# Substitutions in a minibinder against ribose 5-phosphate isomerase B

The target is bacterial ribose 5-phosphate isomerase B.

Target sequence: MRVLVASDHGGFELKQLLVTRLHGLGHEVIDLGTHGQAPVDYPDFAHALAARLLAGDGERGVLACGTGIGVSIAANRHPGVRAALCHDALTAEMARRHNDANVLCLGGRTIGPAVALQALEIFLATPFDGGRHAGRVAAIEPKGESK

Starting minibinder: MSKGKKGKKKEAKLRILFEKSEVYYAIMSPLQEEQGPYDVALVKIQRLKRDEGLDLDKEEKEALRQIKELKKKVEAVRKERNKVKAEYKRVKAQ

Modelled complex:
């Protein structure tokens, strides 16, 4: 699938590992940056990724920063984005199965690389369960969405 | 007997198709990385226009123009890669 990826400088090294794994799994990676260690503002990257996702340029997004918290907050400002801060296989699986999350957020300083790569693979491979969860997911939008 | 030779020919064809797909990916990847800074710049431009009232219409148009051009180049290469990936799947299923 087409996967949008972005990070600030705090998540840069993790992002490079994620990009390599995604390509190895046969995905097209759309890497929005950052592309180095120089300090950058994490909200700009979360917003750019959200915009590309909502425009249909990718099916999923992956955001990394130091803790993943800031990028998740920024990404979730966009209606239709459901960014999930995950820290293990279980949170990644449930984010997909129950919450129909379309963006995975990871913390490069808070989880080890093996845990992050496992969460990535589970997030991309796990379908949404639908059923009783669909109505709950639809209610996430505070203004509601027209059908 | 025939499995060995047909199997080696099939494996060689699959390997060639995989390598072609990798060439297209290597062409696409730098173009997408070139686009990223314009995507981020556009976010900053729109925020400054909204929040500070700056007149950045020319800068916004230029960022959008660059994004459009780069997306076009990526899409052209993606179409060629998709043909190769479809052929790979067809051969593998035989």
């Amino acid at each position: 699938m087409r996967v949008l990826v972005a990070s600030d400088h705090g998540g840069f090294e993790l992002k490079q590992l994620l990009v390599t794994r995604l390509h190895g799994l046969g995905h097209e990676v759309i890497d929005l940056g950052t592309h180095g260690q120089a300090p950058v503002d994490y909200p700009d990257f979360a917003h750019a990724l959200a915009a590309r996702l909502l425009a249909g340029d990718g099916e999923r997004g992956v955001l990394a920063c130091g803790t993943g918290i800031g990028v998740s907050i920024a990404a979730n400002r966009h209606p239709g984005v459901r960014a999930a801060l995950c820290h293990d296989a279980l949170t990644a699986e449930m984010a997909r199965r129950h919450n129909d999350a379309n963006v995975l957020c990871l913390g490069g300083r808070t989880i080890g690389p093996a845990v992050a790569l496992q969460a990535l693979e589970i997030f991309l491979a796990t379908p949404f369960d639908g059923g009783r969860h669909a109505g709950r997911v639809a209610a996430i939008e505070p203004k509601g969405e027209s059908k | 007997m025939s499995k060995g030779k047909k199997g080696k020919k099939k494996e060689a064809k699959l390997r060639i198709l995989f390598e072609k797909s990798e060439v297209y990916y290597a062409i696409m990847s730098p173009l997408q990385e070139e686009q990223g800074p314009y995507d981020v710049a556009l976010v900053k431009i729109q925020r400054l226009k909204r929040d500070e009232g700056l007149d950045l219409d020319k800068e916004e148009k230029e960022a959008l123009r660059q994004i459009k051009e780069l997306k076009k180049k990526v899409e052209a290469v993606r179409k060629e890669r998709n043909k190769v990936k479809a052929e790979y799947k067809r051969v593998k299923a035989q």

All structures and binding effects described here are computed, not measured.

## 1. K44N/R47I

In the starting design, our parent, K44 and R47 on the first helix both form salt bridges with the target's D44. Replacing them with asparagine and isoleucine is predicted to be strongly deleterious, and the variant cannot be placed on the target reliably. Losing the positive charge around that aspartate is a likely cause, though the pair does not reveal which substitution matters more.

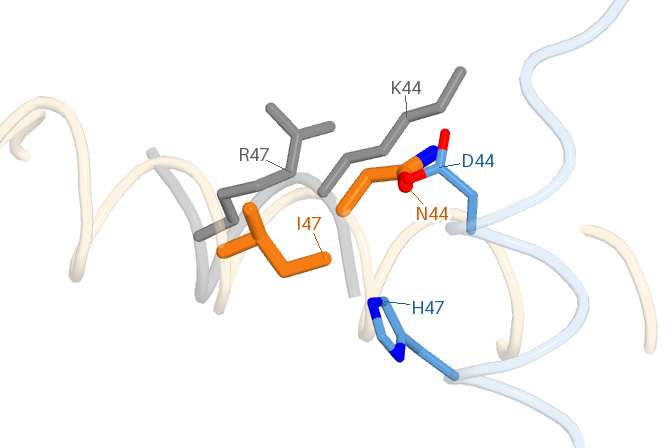
K44N/R47I laid onto the parent's pose near target D44 and H47, with old side chains in gray, new ones in orange and target residues in blue. Only one of the repeated predictions is pictured each time, with dashes for its possible hydrogen bonds; the text follows the consensus of the predictions, so the two can differ.

## 2. M28K/D39Y

The binder's M28 rests against target E28, while its D39 makes a salt bridge with target R52. With lysine and tyrosine in their places, the design is predicted to bind far worse, and its pose becomes uncertain. Tyrosine cannot supply a negative charge for R52, but the loss of the methionine may contribute too.

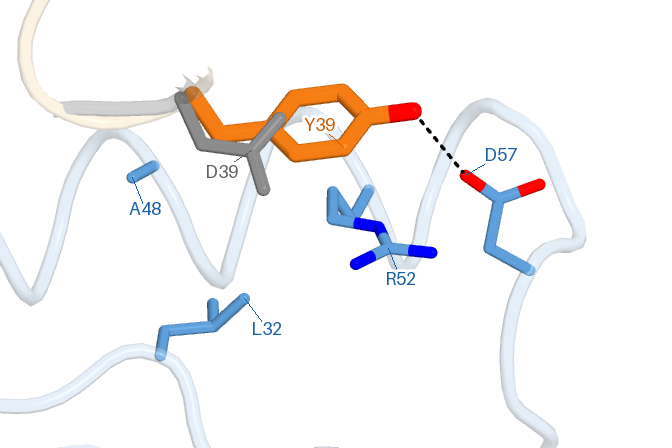
D39Y beside target L32, A48, R52 and D57.

## 3. V40K

Binder V40 lies against the aromatic ring of target F45. Lysine here is computed to be highly unfavorable, leaving no dependable model of the complex. This spot probably needs a compact nonpolar side chain: lysine is longer, and its charge is costly to shield from water.

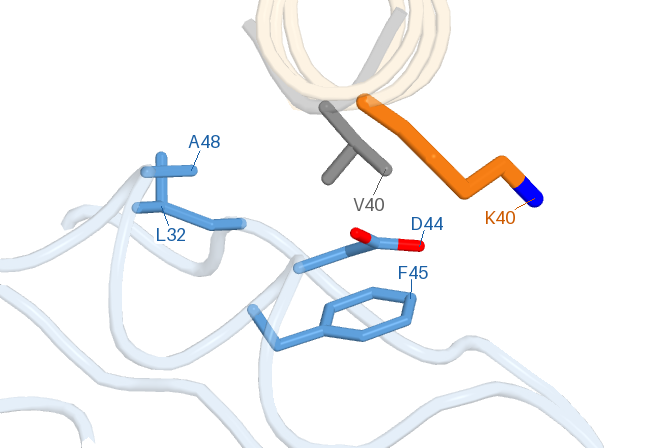
V40K laid onto the parent's pose, with target L32, D44, F45 and A48.

## 4. K89E

K89, near the end of the binder's second helix, has no lasting contact with the target. Reversing its charge is predicted to be neutral, so the parent stays. The glutamate is also out of contact, and new packing elsewhere, of binder Y25 against target E28 and binder V43 against target D44, brings no evident gain.

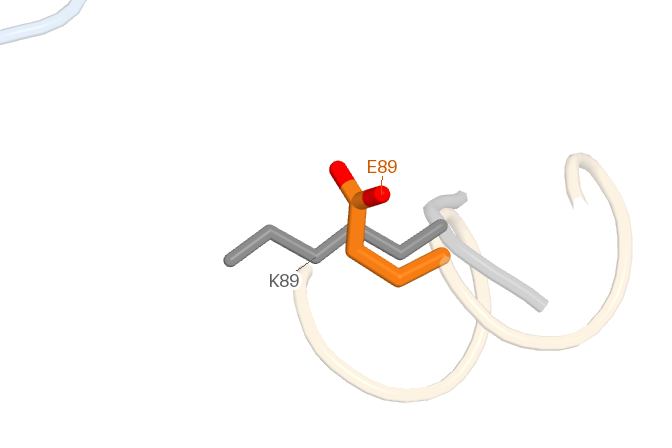
K89E, with no target residue close enough to draw.

## 5. E33D

Binder E33 touches target H35 and sits close to target D31, another negative charge. The variant with aspartate is predicted to bind worse. D33 only grazes those residues, and binder E22 loses its hydrogen bond to target H23, although binder Y25 gains hydrogen bonds to H23 and the target's V29 backbone. The shorter side chain seems to give up packing while keeping an unhelpful charge.

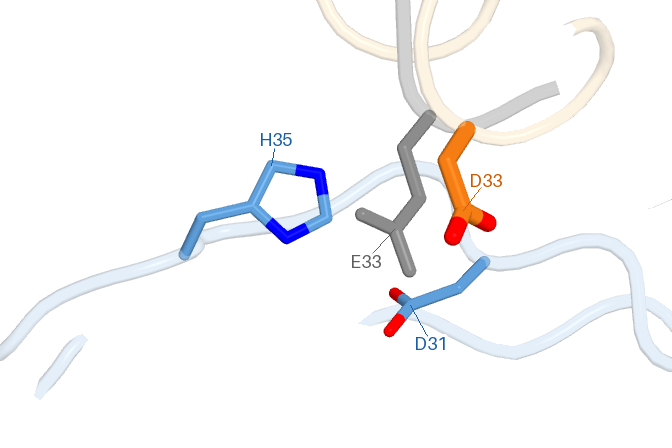
E33D next to target D31 and H35.

## 6. E33V

Valine now replaces the same glutamate, removing the charge beside target D31 and H35. The predicted effect is neutral, and the parent keeps E33. V33 still leans on H35 but makes no contact with D31. Relieving the repulsion is apparently not enough by itself.

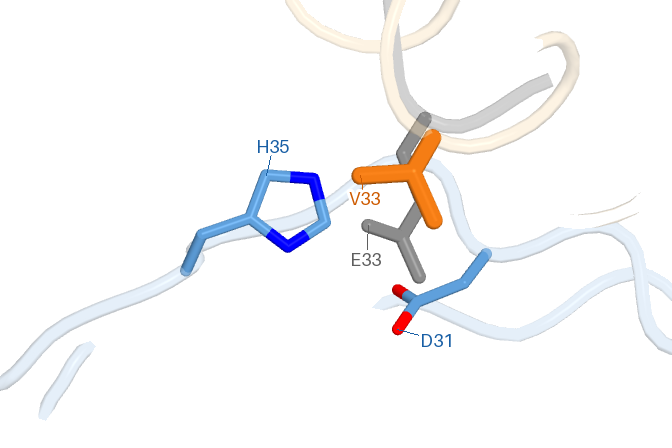
E33V with target D31 and H35.

## 7. E33R/R47M

This variant puts a positive charge at binder position 33, by target D31 and H35, and removes the arginine that pairs with target D44. Predicted binding is about the same, and neither substitution is kept.

R33 lies against H35 and hydrogen-bonds to it through the backbone, while M47 falls out of contact. A gain at one site may offset a loss at the other, or both may matter little. Either way, the R47 salt bridge is not indispensable in this setting.

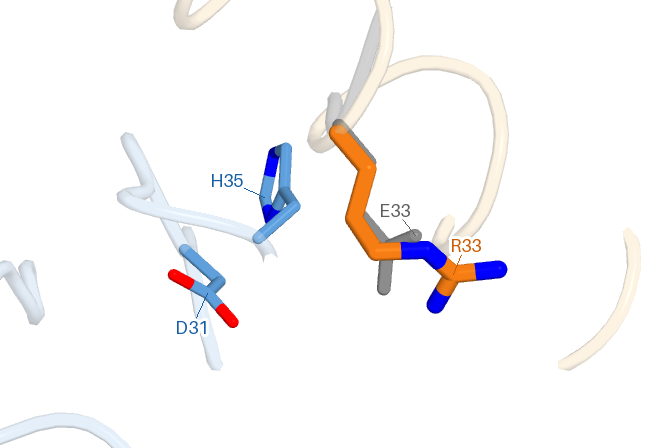
E33R alongside target D31 and H35.

## 8. K44D

The binder's K44 both touches the target's D44 and forms a salt bridge with it. Swapping the lysine for aspartate is predicted to be severely deleterious, and no trustworthy pose emerges. An attractive pair would become two facing negative charges, which plausibly explains the result. This single substitution shows that position 44 is sensitive even with R47 in place.

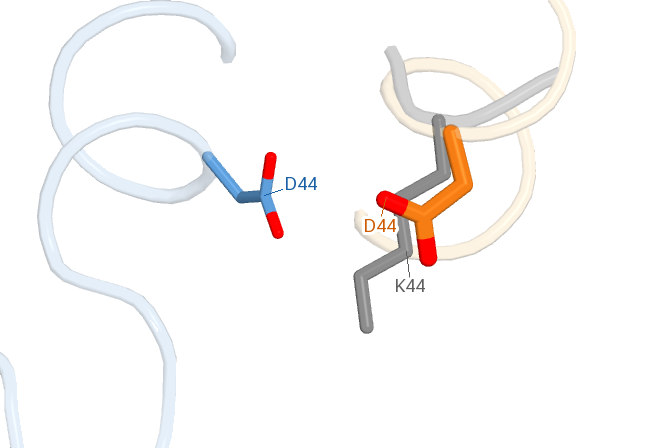
Binder K44D laid onto the parent's pose, opposite target D44.

## 9. E33K

Lysine takes the place of the binder glutamate that neighbors target D31 and touches H35. The substitution is predicted to be beneficial, and this variant becomes the parent.

K33 nestles against both D31 and H35 and makes a backbone hydrogen bond to H35, which binder P37 now touches as well. No salt bridge to D31 appears. Since valine removed the negative charge without a gain, the benefit probably depends on a long, positive side chain that reaches both target residues. Arginine, tried only alongside R47M, contacted H35 but not D31.

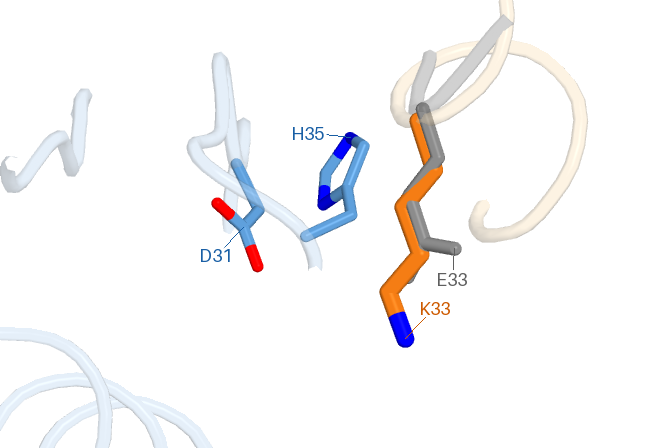
E33K beside target D31 and H35.

## 10. L48A/A63V

Neither L48 on the binder's first helix nor A63 on its second makes a persistent contact with the target. Shrinking one and enlarging the other is computed to be favorable, and both substitutions join E33K in the new parent.

The new residues do not engage the target either, and binder P37 loses its contact with target H35, so the contacts do not explain the gain. The helices may settle together differently, but neither substitution can be credited individually.

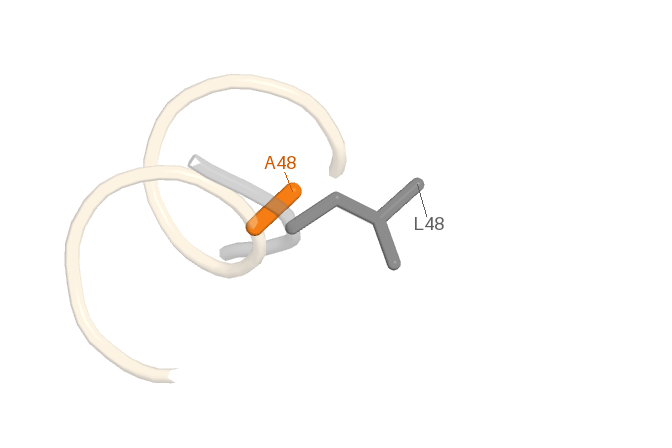
L48A, with no target residue near enough to show.

## 11. Y25N/D39F

In the parent, Y25 rests on target H23 and D39 pairs with target R52. The variant carrying asparagine and phenylalanine is predicted to bind much worse.

F39 lies against target L32 and R52 but cannot form a salt bridge, and N25 loses touch with the target. Binder E22 lets go of H23, and binder K33 loses its D31 contact and its hydrogen bond to H35. New contacts from binder Q32 and R81 to target E28 do not compensate. Both aromatic replacements for D39 have fared poorly, suggesting that its charge matters, though each came with another substitution.

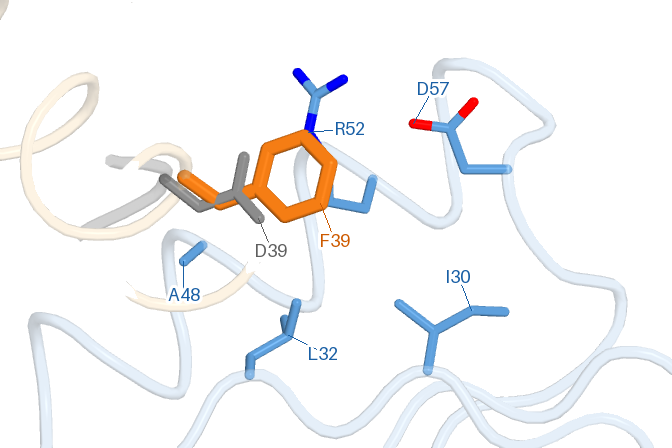
D39F among target I30, L32, A48, R52 and D57.

## 12. R78L

R78 reaches from the binder's second helix to form a salt bridge with target E28, and it also touches the like-charged target R2. Leucine is computed to be very unfavorable, with no reliable placement of the binder. The attraction to E28 seems to be worth much more than any repulsion from R2. Leucine has neither the reach nor the charge to preserve it.

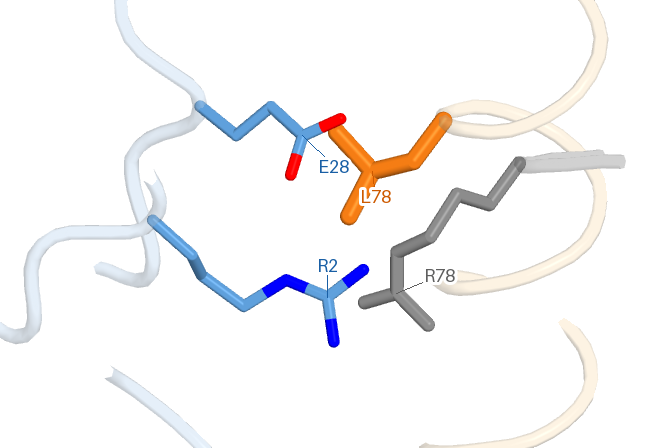
R78L near target R2 and E28.

## 13. V43M/K71H

Binder V43 fits against target H47 and A48, while binder K71 bridges to target D57, close to the positive R52. Together, methionine and histidine are predicted to be strongly deleterious, and the binding mode is left unresolved. Methionine may crowd a spot suited to valine, and the shorter, mostly uncharged histidine is a poor partner for D57. Either could be responsible.

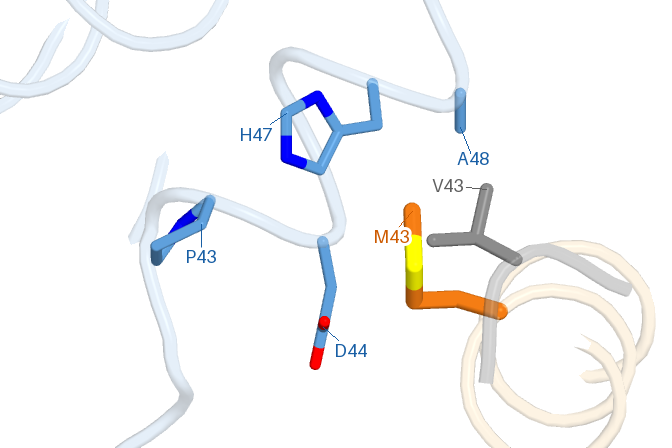
V43M laid onto the parent's pose, with target P43, D44, H47 and A48.

## 14. E75D

E75 sits on the binder's second helix without a consistent target partner. Shortening it to aspartate leaves predicted binding essentially unchanged, and the substitution is not carried forward. D75 keeps the charge and likewise stays clear of the target, so little difference is to be expected.

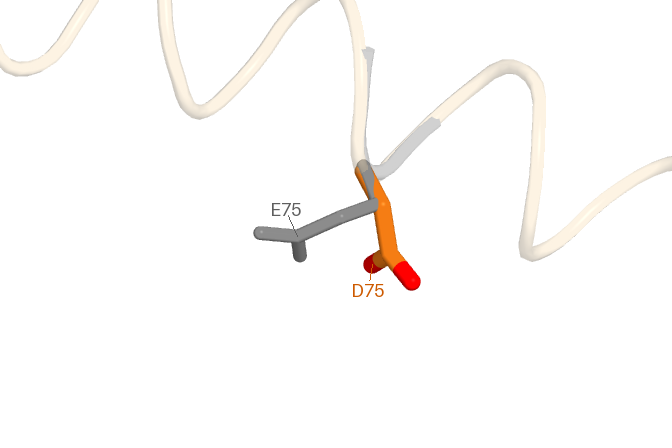
E75D, with no target residue within drawing range.

## 15. Q32Y/R78L

Both of these binder residues hold target E28: Q32 through a hydrogen bond and R78 through a salt bridge. Q32 also touches target I30. With tyrosine and leucine, the design is predicted to bind far worse and has no convincing pose. R78L alone already had that effect, so this variant says little about tyrosine beyond its failure to rescue the loss.

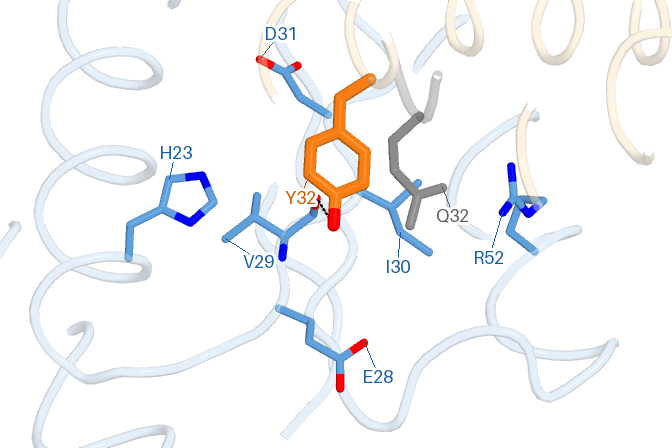
Q32Y with target H23, E28, V29, I30, D31 and R52.

## 16. Y25Q/K44E

Binder Y25 sits against target H23, and binder K44 touches target D44, though without a salt bridge in the current parent. Glutamine and glutamate at these positions are computed to be highly unfavorable.

Q25 hydrogen-bonds to H23 and to the backbone of target H27, but E44 brings a negative charge up to target D44. Binder E22 loses its bond to H23, and binder K33 loses its D31 contact and H35 hydrogen bond. Repulsion at position 44 would agree with K44D, although losing the tyrosine may add to the cost.

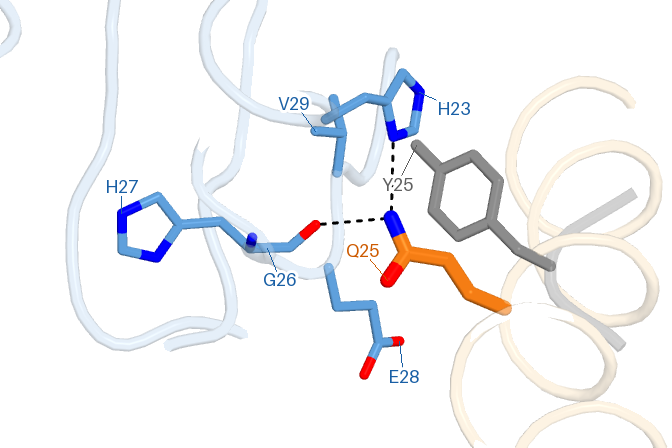
Y25Q near target H23, G26, H27, E28 and V29.

## 17. Y25E

Here the binder tyrosine that rests on target H23 is changed by itself, to glutamate. This is predicted to be deleterious.

E25 merely brushes target E28. The hydrogen bond from binder E22 to H23 disappears, as does binder K33's contact with target D31. Binder R81 gains a salt bridge to E28 and binder K85 a hydrogen bond to the target's G26 backbone, without making up the difference. Every variant replacing Y25 has lost the E22 bond, so the ring may help seat this end of the helix.

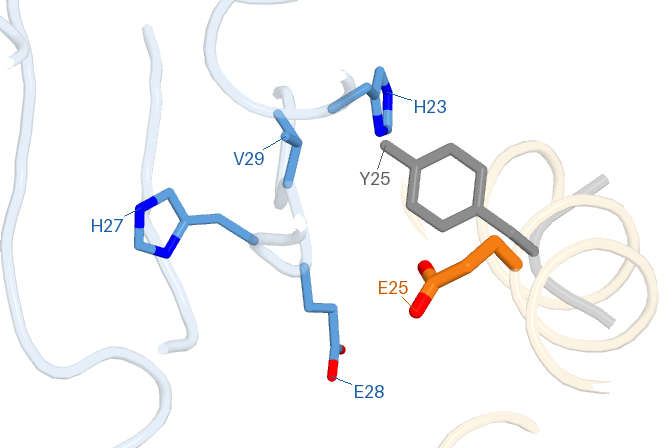
Y25E with target H23, H27, E28 and V29.

## 18. K3F

K3 lies near the binder's N-terminus and does not regularly meet the target. Phenylalanine is predicted to be neutral, leaving the parent in place. The ring finds no target partner either, and added hydrophobic surface has little to offer without one.

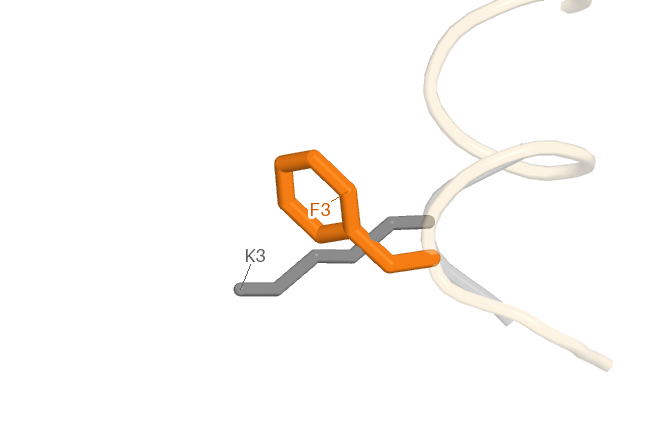
K3F, with no target residue close enough to appear.

## What this target wants from a binder

The best design is variant 10, which carries E33K/L48A/A63V and is predicted to bind far better than the starting design, with a confidently modelled interface.

Final minibinder: MSKGKKGKKKEAKLRILFEKSEVYYAIMSPLQKEQGPYDVALVKIQRAKRDEGLDLDKEEKEVLRQIKELKKKVEAVRKERNKVKAEYKRVKAQ

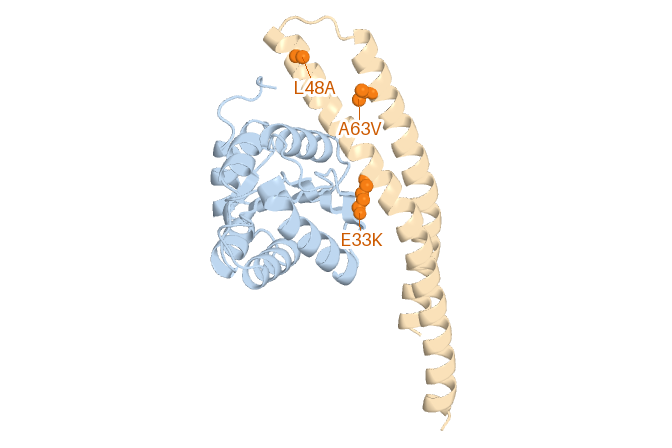
The final complex, with the target in pale blue, the binder in pale orange and the side chains changed from the start as orange spheres.

The predictions favor positive side chains facing the target's acidic residues: binder R78 at E28, K44 at D44, and K33 at D31 and H35. At position 33, lysine is the only replacement with a predicted gain, and valine merely matches glutamate. Binder R47 also pairs with target D44 but appears more replaceable. The salt bridges from binder D39 to target R52 and from binder K71 to target D57 look worth keeping, although those positions were only changed in combinations.

Among uncharged contacts, the predictions favor a small nonpolar residue at binder position 40 against target F45 and, less certainly, at 43 against target H47 and A48. They also favor keeping the ring of binder Y25 on target H23, where binder E22 adds a hydrogen bond. Binder M28 and Q32 complete the contacts around target E28, but neither was tested alone. Away from the interface, L48A/A63V is favored as a pair, while the changes at 3, 75 and 89 make little predicted difference.

The computed results argue against acidic residues at binder positions 25 and 44, aspartate at 33, lysine at 40, and trading the charge of R78 for a hydrophobic side chain.